# Reading a Minibinder's Interface with a DUF386 Protein

The starting design is an 85-residue minibinder that lays two helices against a DUF386 domain-containing protein from Planctomycetota.

Target: MIVDHIKNHAKYMHLPHRILRAIEYLASTDFTFVENGQYELDGKNLVSIVNRYKTKLPEQAVWESHRKYIDVQFMAGGSERVGHISLANAPAIKSPYSSEKDVIFYEPGTEYFEAPMGTFMIFYPDDIHAPSLALGTPPTPTEVVKVVVKVAV

Starting design: GGGPMSDEEQREIEAEMKILKRQLRQVMYAKFKVQSKIRELKAKLAAGPSPEIKEEIARLEKELAKLRAEDDALFEKLMELRAMQ

The predicted pose of the binder on its target:
């Protein structure tokens, strides 16, 4: 897992070329002017998904991983709480791998971090993650502009 | 490698990078617009055959290929400039 502010993107020049394209796209785009939807940056190998939503309560958390794609997620607006656990310490499988959806679901982990606006996150296949969660005490749903770039393995 | 760049050389590289980033954004928005139009036309074609719609899709796919090539070239130039910093 990589988590950093998008302003620091230049220090990641050692990463694979498709991940670099994803990061540059995220760093150079004003998502205020981009509608919700899917945008192919390089066919099915590099797909941007722009979404606007309210963050979820903890009871709605979905813990997942992917096998065919790396997730490059970016907080273009708003903030969220994110669960993470390495596959090496995986919780019990809740739903087995679906090749159609490219997803495995897990029972909840216990470790979380905060992703403020301007944060990008790289989730590899070994990164079990539960994104889109509400921040605060008590957890308070807020509006988010999230961009997920799916990078083919 | 070599010695440190002068302040003038650094400003010139930054100015060129700014131009390239603007061109990349313009090409990206053009690609998204063409992709959106192709999706719209393919949905119409699913409702019934149309040689005119098929020809328009083919023309737009050629345009998309040109935009991808331009995007690739601009991105490679940007990466070359970043490696100089």
């Amino acid at each position: 897992m990589i988590v950093d502010h998008i302003k620091n993107h230049a220090k990641y020049m050692h990463l694979p070329h498709r991940i670099l394209r994803a990061i540059e796209y995220l760093a150079s785009t004003d998502f205020t002017f981009v509608e919700n939807g899917q945008y192919e940056l390089d066919g099915k190998n590099l797909v941007s998904i722009v979404n606007r939503y309210k963050t979820k309560l903890p009871e709605q958390a979905v813990w997942e991983s992917h096998r065919k794609y790396i997730d490059v997620q970016f907080m273009a607006g708003g903030s969220e709480r994110v669960g993470h656990i390495s596959l090496a310490n995986a919780p019990a499988i809740k739903s087995p791998y679906s090749s159609e959806k490219d997803v495995i679901f897990y029972e909840p982990g216990t470790e979380y971090f905060e992703a403020p606006m301007g944060t990008f996150m790289i989730f590899y296949p070994d990164d079990i993650h539960a994104p889109s969660l509400a921040l605060g005490t008590p957890p308070t749903p807020t509006e988010v502009v999230k961009v997920v770039v799916k990078v083919a393995v | 490698g070599g010695g440190p760049m002068s302040d003038e050389e650094q400003r010139e590289i930054e100015a060129e990078m700014k131009i390239l980033k603007r061109q990349l954004r313009q090409v990206m928005y053009a690609k998204f617009k063409v992709q959106s139009k192709i999706r719209e036309l393919k949905a119409k074609l699913a409702a019934g055959p149309s040689p005119e719609i098929k020809e328009e899709i083919a023309r737009l796919e050629k345009e998309l290929a040109k935009l991808r090539a331009e995007d690739d070239a601009l991105f490679e130039k940007l990466m070359e400039l970043r490696a100089m910093q």

On binder helix 1, Met28 and Phe32 meet target Tyr25, Phe32 also reaches target Tyr39 and Leu41, and Lys31 and Gln35 hydrogen-bond to the backbone of a target strand. On helix 2, Phe75 rests against target His17, Leu20, Arg21 and Glu24, flanked by salt bridges.

All structures and effects here come from computer prediction, and none is confirmed by experiment. Every edit is made to the binder, starting from the best design so far, called the incumbent.

## Design 1

Q: State whether methionine 28 to tyrosine is predicted to be favourable or unfavourable for binding.

A: Strongly favourable. Tyr28 keeps methionine's contact with target Tyr25 and adds Ser28, so the broad ring probably covers this helix better. Binder Phe32 trades target Leu41 for Thr29, and binder Arg68 moves its salt bridge from target Glu40 to Asp42. This becomes the incumbent.

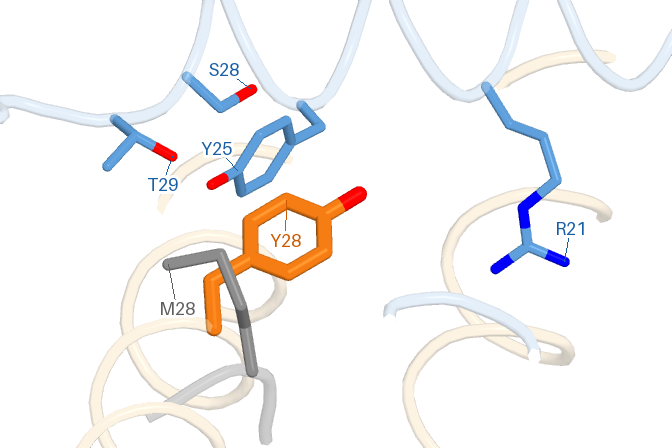
Methionine 28 to tyrosine near target Tyr25 and Ser28, with the old side chain gray, the new one orange and target residues blue. Only one of the repeated predictions is pictured each time, with dashes for its possible hydrogen bonds; a bond that most other predictions lack is treated as absent in the text.

## Design 2

Q: Do lysine 31 to arginine, serine 36 to leucine, arginine 68 to tryptophan and glutamate 76 to lysine weaken or strengthen the predicted grip?

A: They weaken it greatly. Arg31 and Leu36 gain contacts, but Trp68 gives up the salt bridge to target Asp42, and position 76 loses its hydrogen bond to target His17. Those polar losses may outweigh the added packing.

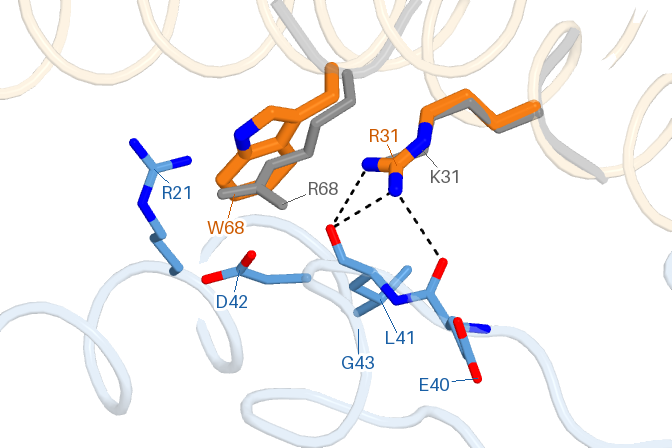
Arginine 68 to tryptophan and lysine 31 to arginine, with target Arg21, Glu40, Leu41 and Asp42.

## Design 3

Q: Does predicted binding survive leucine 24 to arginine, phenylalanine 32 to aspartate, aspartate 72 to alanine and glutamate 76 to arginine intact?

A: No, it weakens sharply, and the binder cannot be placed reliably. Phe32 had nestled among target Tyr25, Thr29, Val34 and Tyr39, a largely nonpolar patch that probably resists a charge. Ala72 also cannot bridge to target Arg21.

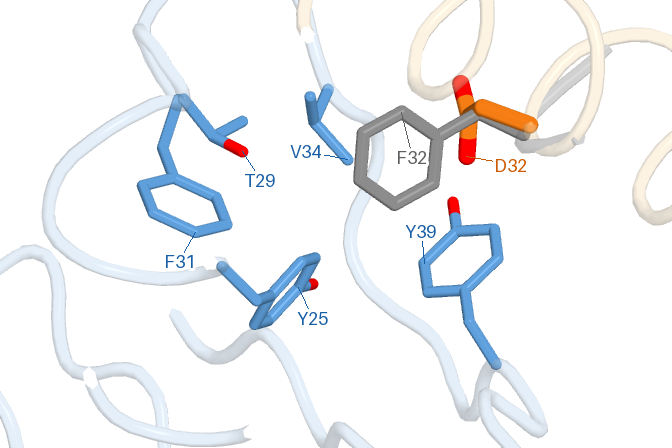
Phenylalanine 32 to aspartate, overlaid on the earlier pose near target Tyr25, Val34 and Tyr39.

## Design 4

Q: Say whether glutamine 35 to serine raises predicted binding.

A: It doesn't; it lowers it. Ser35 still touches target Tyr39 but loses the hydrogen bond to the Glu40 backbone, presumably for lack of reach. Binder Arg39 also lets go of the target Gln38 backbone.

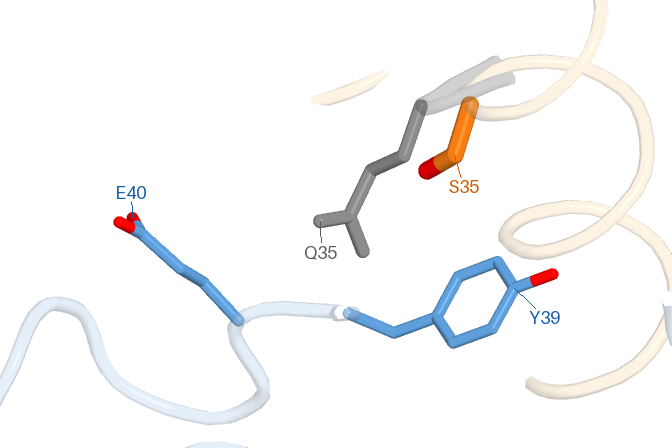
Glutamine 35 to serine beside target Tyr39 and Glu40.

## Design 5

Q: Is phenylalanine 32 to tyrosine predicted to be favourable or unfavourable?

A: Strongly unfavourable. The ring keeps target Val34 and Tyr39 but leaves Tyr25 and Thr29, although binder Tyr29 gains contacts nearby. The added hydroxyl seems a poor fit for this pocket.

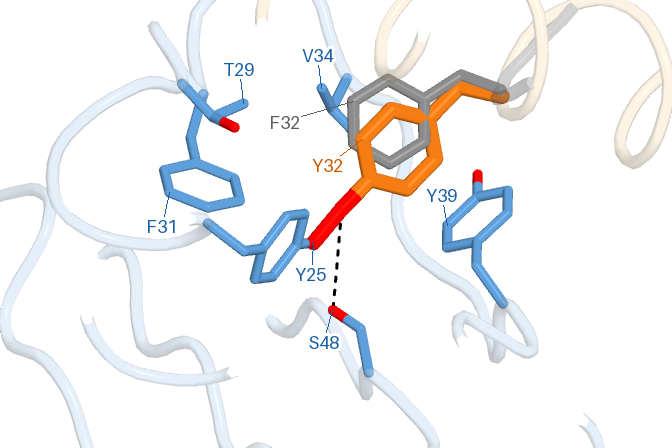
Phenylalanine 32 to tyrosine among target Tyr25, Thr29, Val34 and Tyr39.

## Design 6

Q: Is the modelled grip weaker or stronger after arginine 25 to asparagine, phenylalanine 32 to lysine, glutamate 76 to glutamine and arginine 82 to glutamate?

A: Far weaker, with no dependable placement. Lys32 brings charge to the nonpolar pocket, while Glu82 puts an acid where arginine paired with target Glu24. Either could hurt, but neither is isolated.

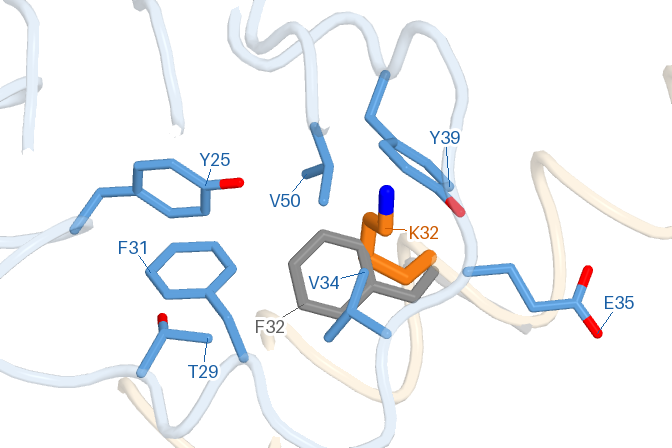
Phenylalanine 32 to lysine, overlaid on the earlier pose near target Tyr25, Val34 and Tyr39.

## Design 7

Q: Does predicted binding come through leucine 24 to phenylalanine and arginine 68 to valine intact?

A: No, it drops steeply. Phe24 presses against target Glu24, which leucine only grazed, and Val68 loses contact with target Asp42. The hydrogen bond from binder Glu76 to target His17 also disappears. Either edit could be responsible.

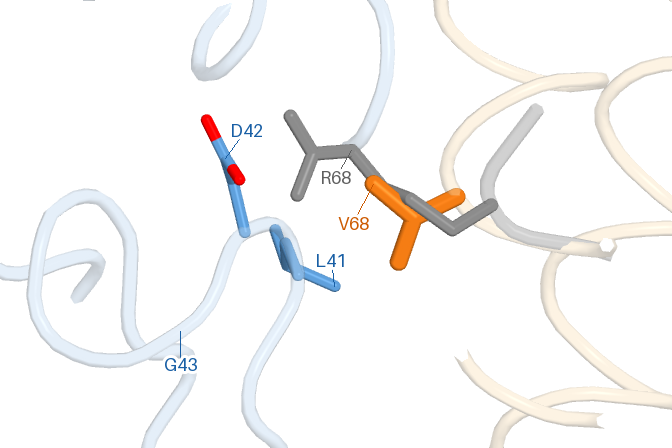
Arginine 68 to valine near target Leu41 and Asp42.

## Design 8

Q: Say whether leucine 24 to isoleucine, phenylalanine 32 to tyrosine, arginine 68 to methionine and aspartate 72 to tyrosine raise predicted binding.

A: They don't; they lower it greatly, leaving the binder's position uncertain. Tyr32 already does poorly alone, and the helix 2 edits remove the charges that paired with target Asp42 and Arg21.

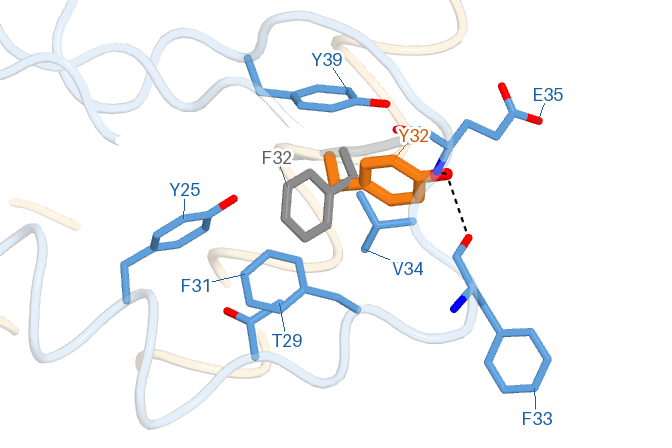
Phenylalanine 32 to tyrosine with target Tyr25, Thr29, Val34 and Tyr39.

## Design 9

Q: State whether tyrosine 29 to tryptophan is favourable or unfavourable for modelled binding.

A: Very unfavourable. Tyrosine's hydrogen bond to the target Asp30 backbone vanishes. Trp29 instead meets target Val34 and Tyr39, while binder Phe32 loses Thr29 and Val34. The bulkier ring appears to crowd out its neighbour.

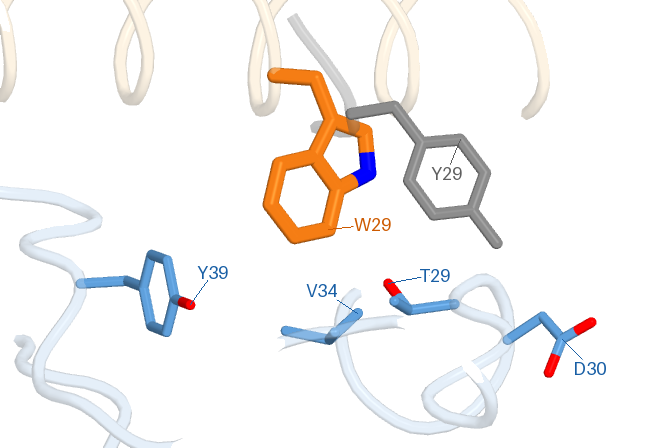
Tyrosine 29 to tryptophan near target Asp30, Val34 and Tyr39.

## Design 10

Q: Do tyrosine 28 to phenylalanine, phenylalanine 32 to leucine, glutamine 35 to serine and aspartate 72 to isoleucine loosen or tighten the predicted grip?

A: They loosen it greatly, and no trustworthy arrangement emerges. Ser35 is already a known setback, and Ile72 cannot form aspartate's salt bridge with target Arg21. Any cost of trimming the aromatic side chains is hidden among these changes.

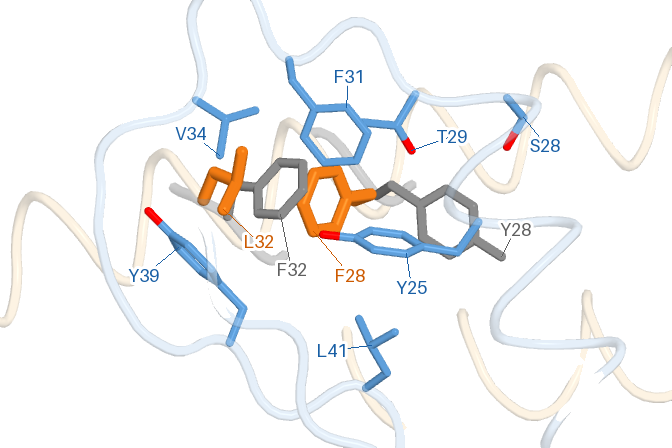
Phenylalanine 32 to leucine and tyrosine 28 to phenylalanine, with target Tyr25, Ser28, Val34 and Tyr39.

## Design 11

Q: Does modelled binding survive arginine 25 to tyrosine, tyrosine 29 to asparagine, phenylalanine 32 to tyrosine and arginine 68 to tyrosine?

A: No, it weakens severely, without a reliable docking position. Tyr32 alone may account for that, though the side chains that bonded to target Asp30 and Asp42 are also replaced.

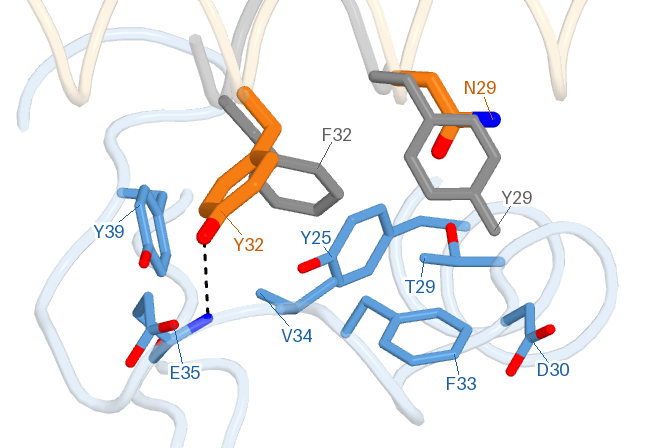
Phenylalanine 32 to tyrosine and tyrosine 29 to asparagine, near target Thr29, Asp30, Val34 and Tyr39.

## Design 12

Q: Say whether aspartate 71 to glutamate and glutamate 76 to aspartate raise predicted binding.

A: They do. Glu71 keeps the salt bridge to target Arg21, and Asp76 keeps the hydrogen bond to His17. Binder Tyr29, Met79 and Arg82 gain contact with target Thr29, Met13 and Ala10, respectively. Adjusting length while preserving charge may seat the binder better. Both edits enter the incumbent.

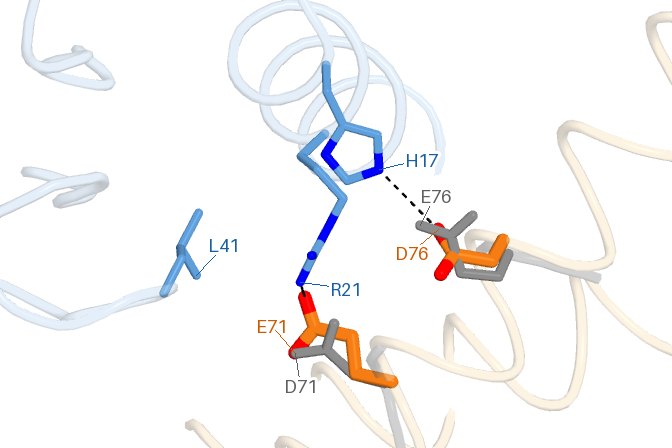
Aspartate 71 to glutamate and glutamate 76 to aspartate, with target His17 and Arg21.

## Design 13

Q: Are leucine 24 to glycine, phenylalanine 32 to methionine, glutamate 71 to aspartate and arginine 82 to leucine predicted to be favourable or unfavourable?

A: Strongly unfavourable, and the binder docks differently. Met32 is out of the pocket, Asp71 pairs with target Arg18 instead of Arg21, and Leu82 has no bridge to target Glu24. Losing anchors on both helices plausibly allows the shift.

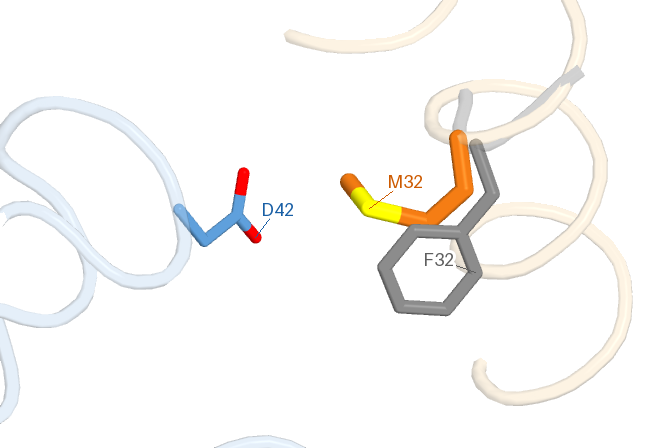
Phenylalanine 32 to methionine near target Asp42, with the earlier binder overlaid on this design's pose.

## Design 14

Q: Do glycine 3 to proline, glutamate 61 to glutamine, arginine 68 to threonine and aspartate 72 to leucine weaken or strengthen the predicted grip?

A: They strengthen it. Thr68 still touches target Asp42, giving up a salt bridge but removing a positive charge near target Arg21. Leu72 trades its position's salt bridge for packing against that arginine, and binder Tyr28 gains a hydrogen bond to the target Tyr25 backbone. Pro3 and Gln61 make no lasting contact. Less repulsion and better packing may explain the gain, though no edit is isolated. All four enter the incumbent.

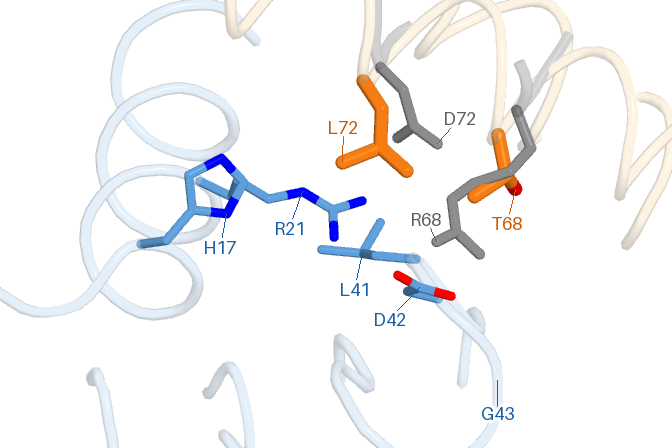
Arginine 68 to threonine and aspartate 72 to leucine, with target Arg21, Leu41 and Asp42.

## Design 15

Q: Does predicted binding survive lysine 33 to serine intact?

A: Yes, essentially intact. Neither side chain steadily touches the target, which probably explains the indifference. The incumbent keeps lysine.

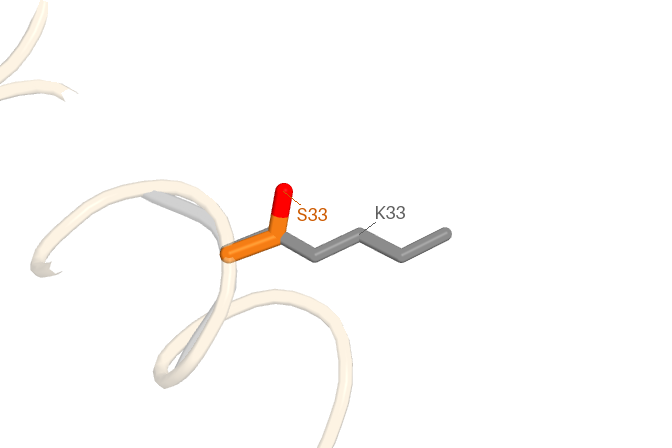
Lysine 33 to serine, with no target residue close enough to draw.

## Design 16

Q: Say whether leucine 24 to methionine raises predicted binding.

A: It doesn't; it lowers it sharply, and the binder sits differently. Both side chains merely brush target Glu24, so the contacts do not explain the loss.

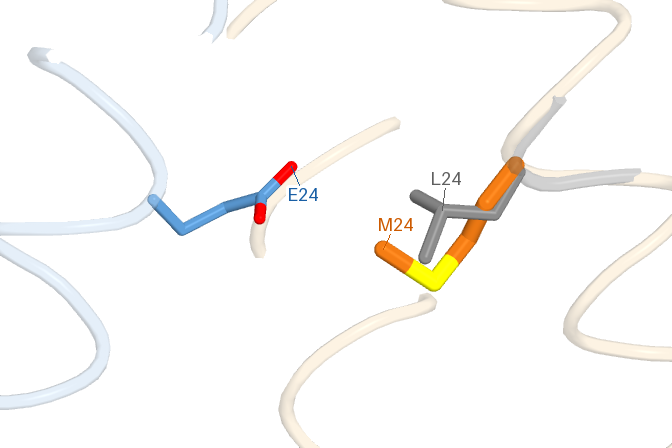
Leucine 24 to methionine near target Glu24, with the earlier binder overlaid on this design's pose.

## Design 17

Q: State whether glycine 2 to asparagine, lysine 21 to glutamine, tyrosine 28 to phenylalanine and phenylalanine 32 to leucine are favourable or unfavourable for predicted binding.

A: Neither; together they look neutral. Phe28 loses the backbone hydrogen bond but keeps target Tyr25 and Ser28 and adds Glu24. Leu32 retains target Tyr25, Val34 and Tyr39, while Asn2 and Gln21 make little or no contact. Nonpolar replacements seem tolerable here, so Design 10 may owe more to its other edits. The incumbent stands.

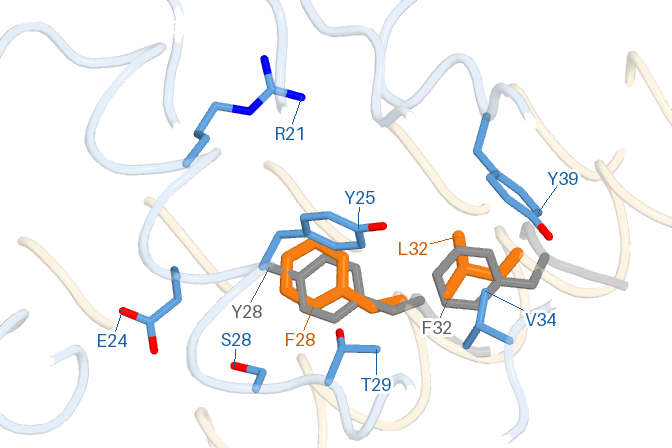
Phenylalanine 32 to leucine and tyrosine 28 to phenylalanine, with target Glu24, Tyr25, Val34 and Tyr39.

## Design 18

Q: Does threonine 68 to isoleucine weaken or strengthen the modelled grip?

A: It weakens it. Ile68 contacts target Tyr25 instead of Asp42, and binder Tyr28 loses its backbone hydrogen bond. A small polar group probably suits the aspartate better than a hydrocarbon does.

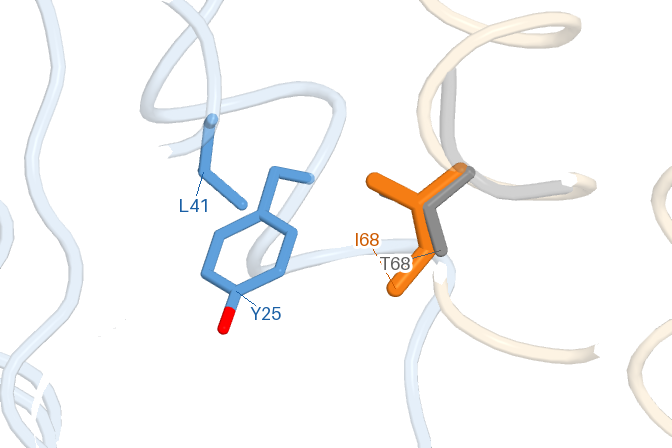
Threonine 68 to isoleucine near target Tyr25 and Leu41, with the earlier binder overlaid on this design's pose.

## Design 19

Q: Does predicted binding survive phenylalanine 32 to leucine, glutamine 35 to tyrosine, leucine 72 to isoleucine and phenylalanine 75 to tyrosine intact?

A: No, it weakens drastically, and the placement becomes unreliable. Leu32 is tolerated in Design 17, so suspicion falls on the others. Tyr35 replaces the amide bonded to target Glu40, Ile72 changes shape beside Arg21, and Tyr75 adds a hydroxyl near Leu20.

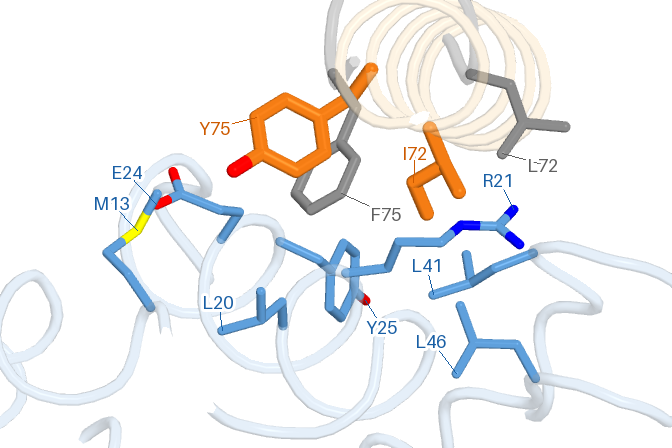
Phenylalanine 75 to tyrosine and leucine 72 to isoleucine, with target Leu20, Arg21 and Glu24.

## What the target wants

The best overall is Design 14, which also carries the edits of Designs 1 and 12 and is predicted to bind far better than the start.

Final design: GGPPMSDEEQREIEAEMKILKRQLRQVYYAKFKVQSKIRELKAKLAAGPSPEIKEEIARLQKELAKLTAEELALFDKLMELRAMQ

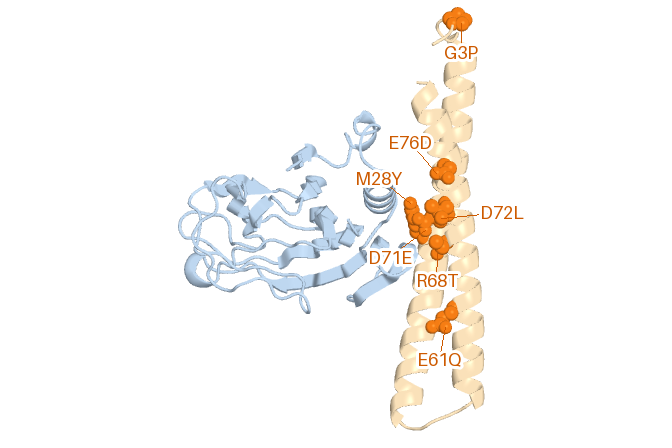
The final complex, with the target pale blue, the binder pale orange and side chains that differ from the start as orange spheres.

On binder helix 1, the predictions favor an aromatic ring at 28 against target Tyr25 and Ser28, and a nonpolar side chain at 32, phenylalanine or possibly leucine, among target Tyr25, Val34 and Tyr39. Tyr29, Lys31, Gln35 and Arg39 supply hydrogen bonds to the target's backbone.

On helix 2, they favor small, polar Thr68 beside target Asp42, Glu71 and Leu72 around target Arg21, and Asp76 at target His17. Binder Phe75 covers the target helix and Arg82 pairs with target Glu24, though neither is tested alone.

The predictions argue against tyrosine or, less certainly, a charge at binder position 32, tryptophan at 29, serine at 35 and isoleucine at 68. They also favor keeping binder Leu24: despite its slight contact, every design that replaces it fares far worse.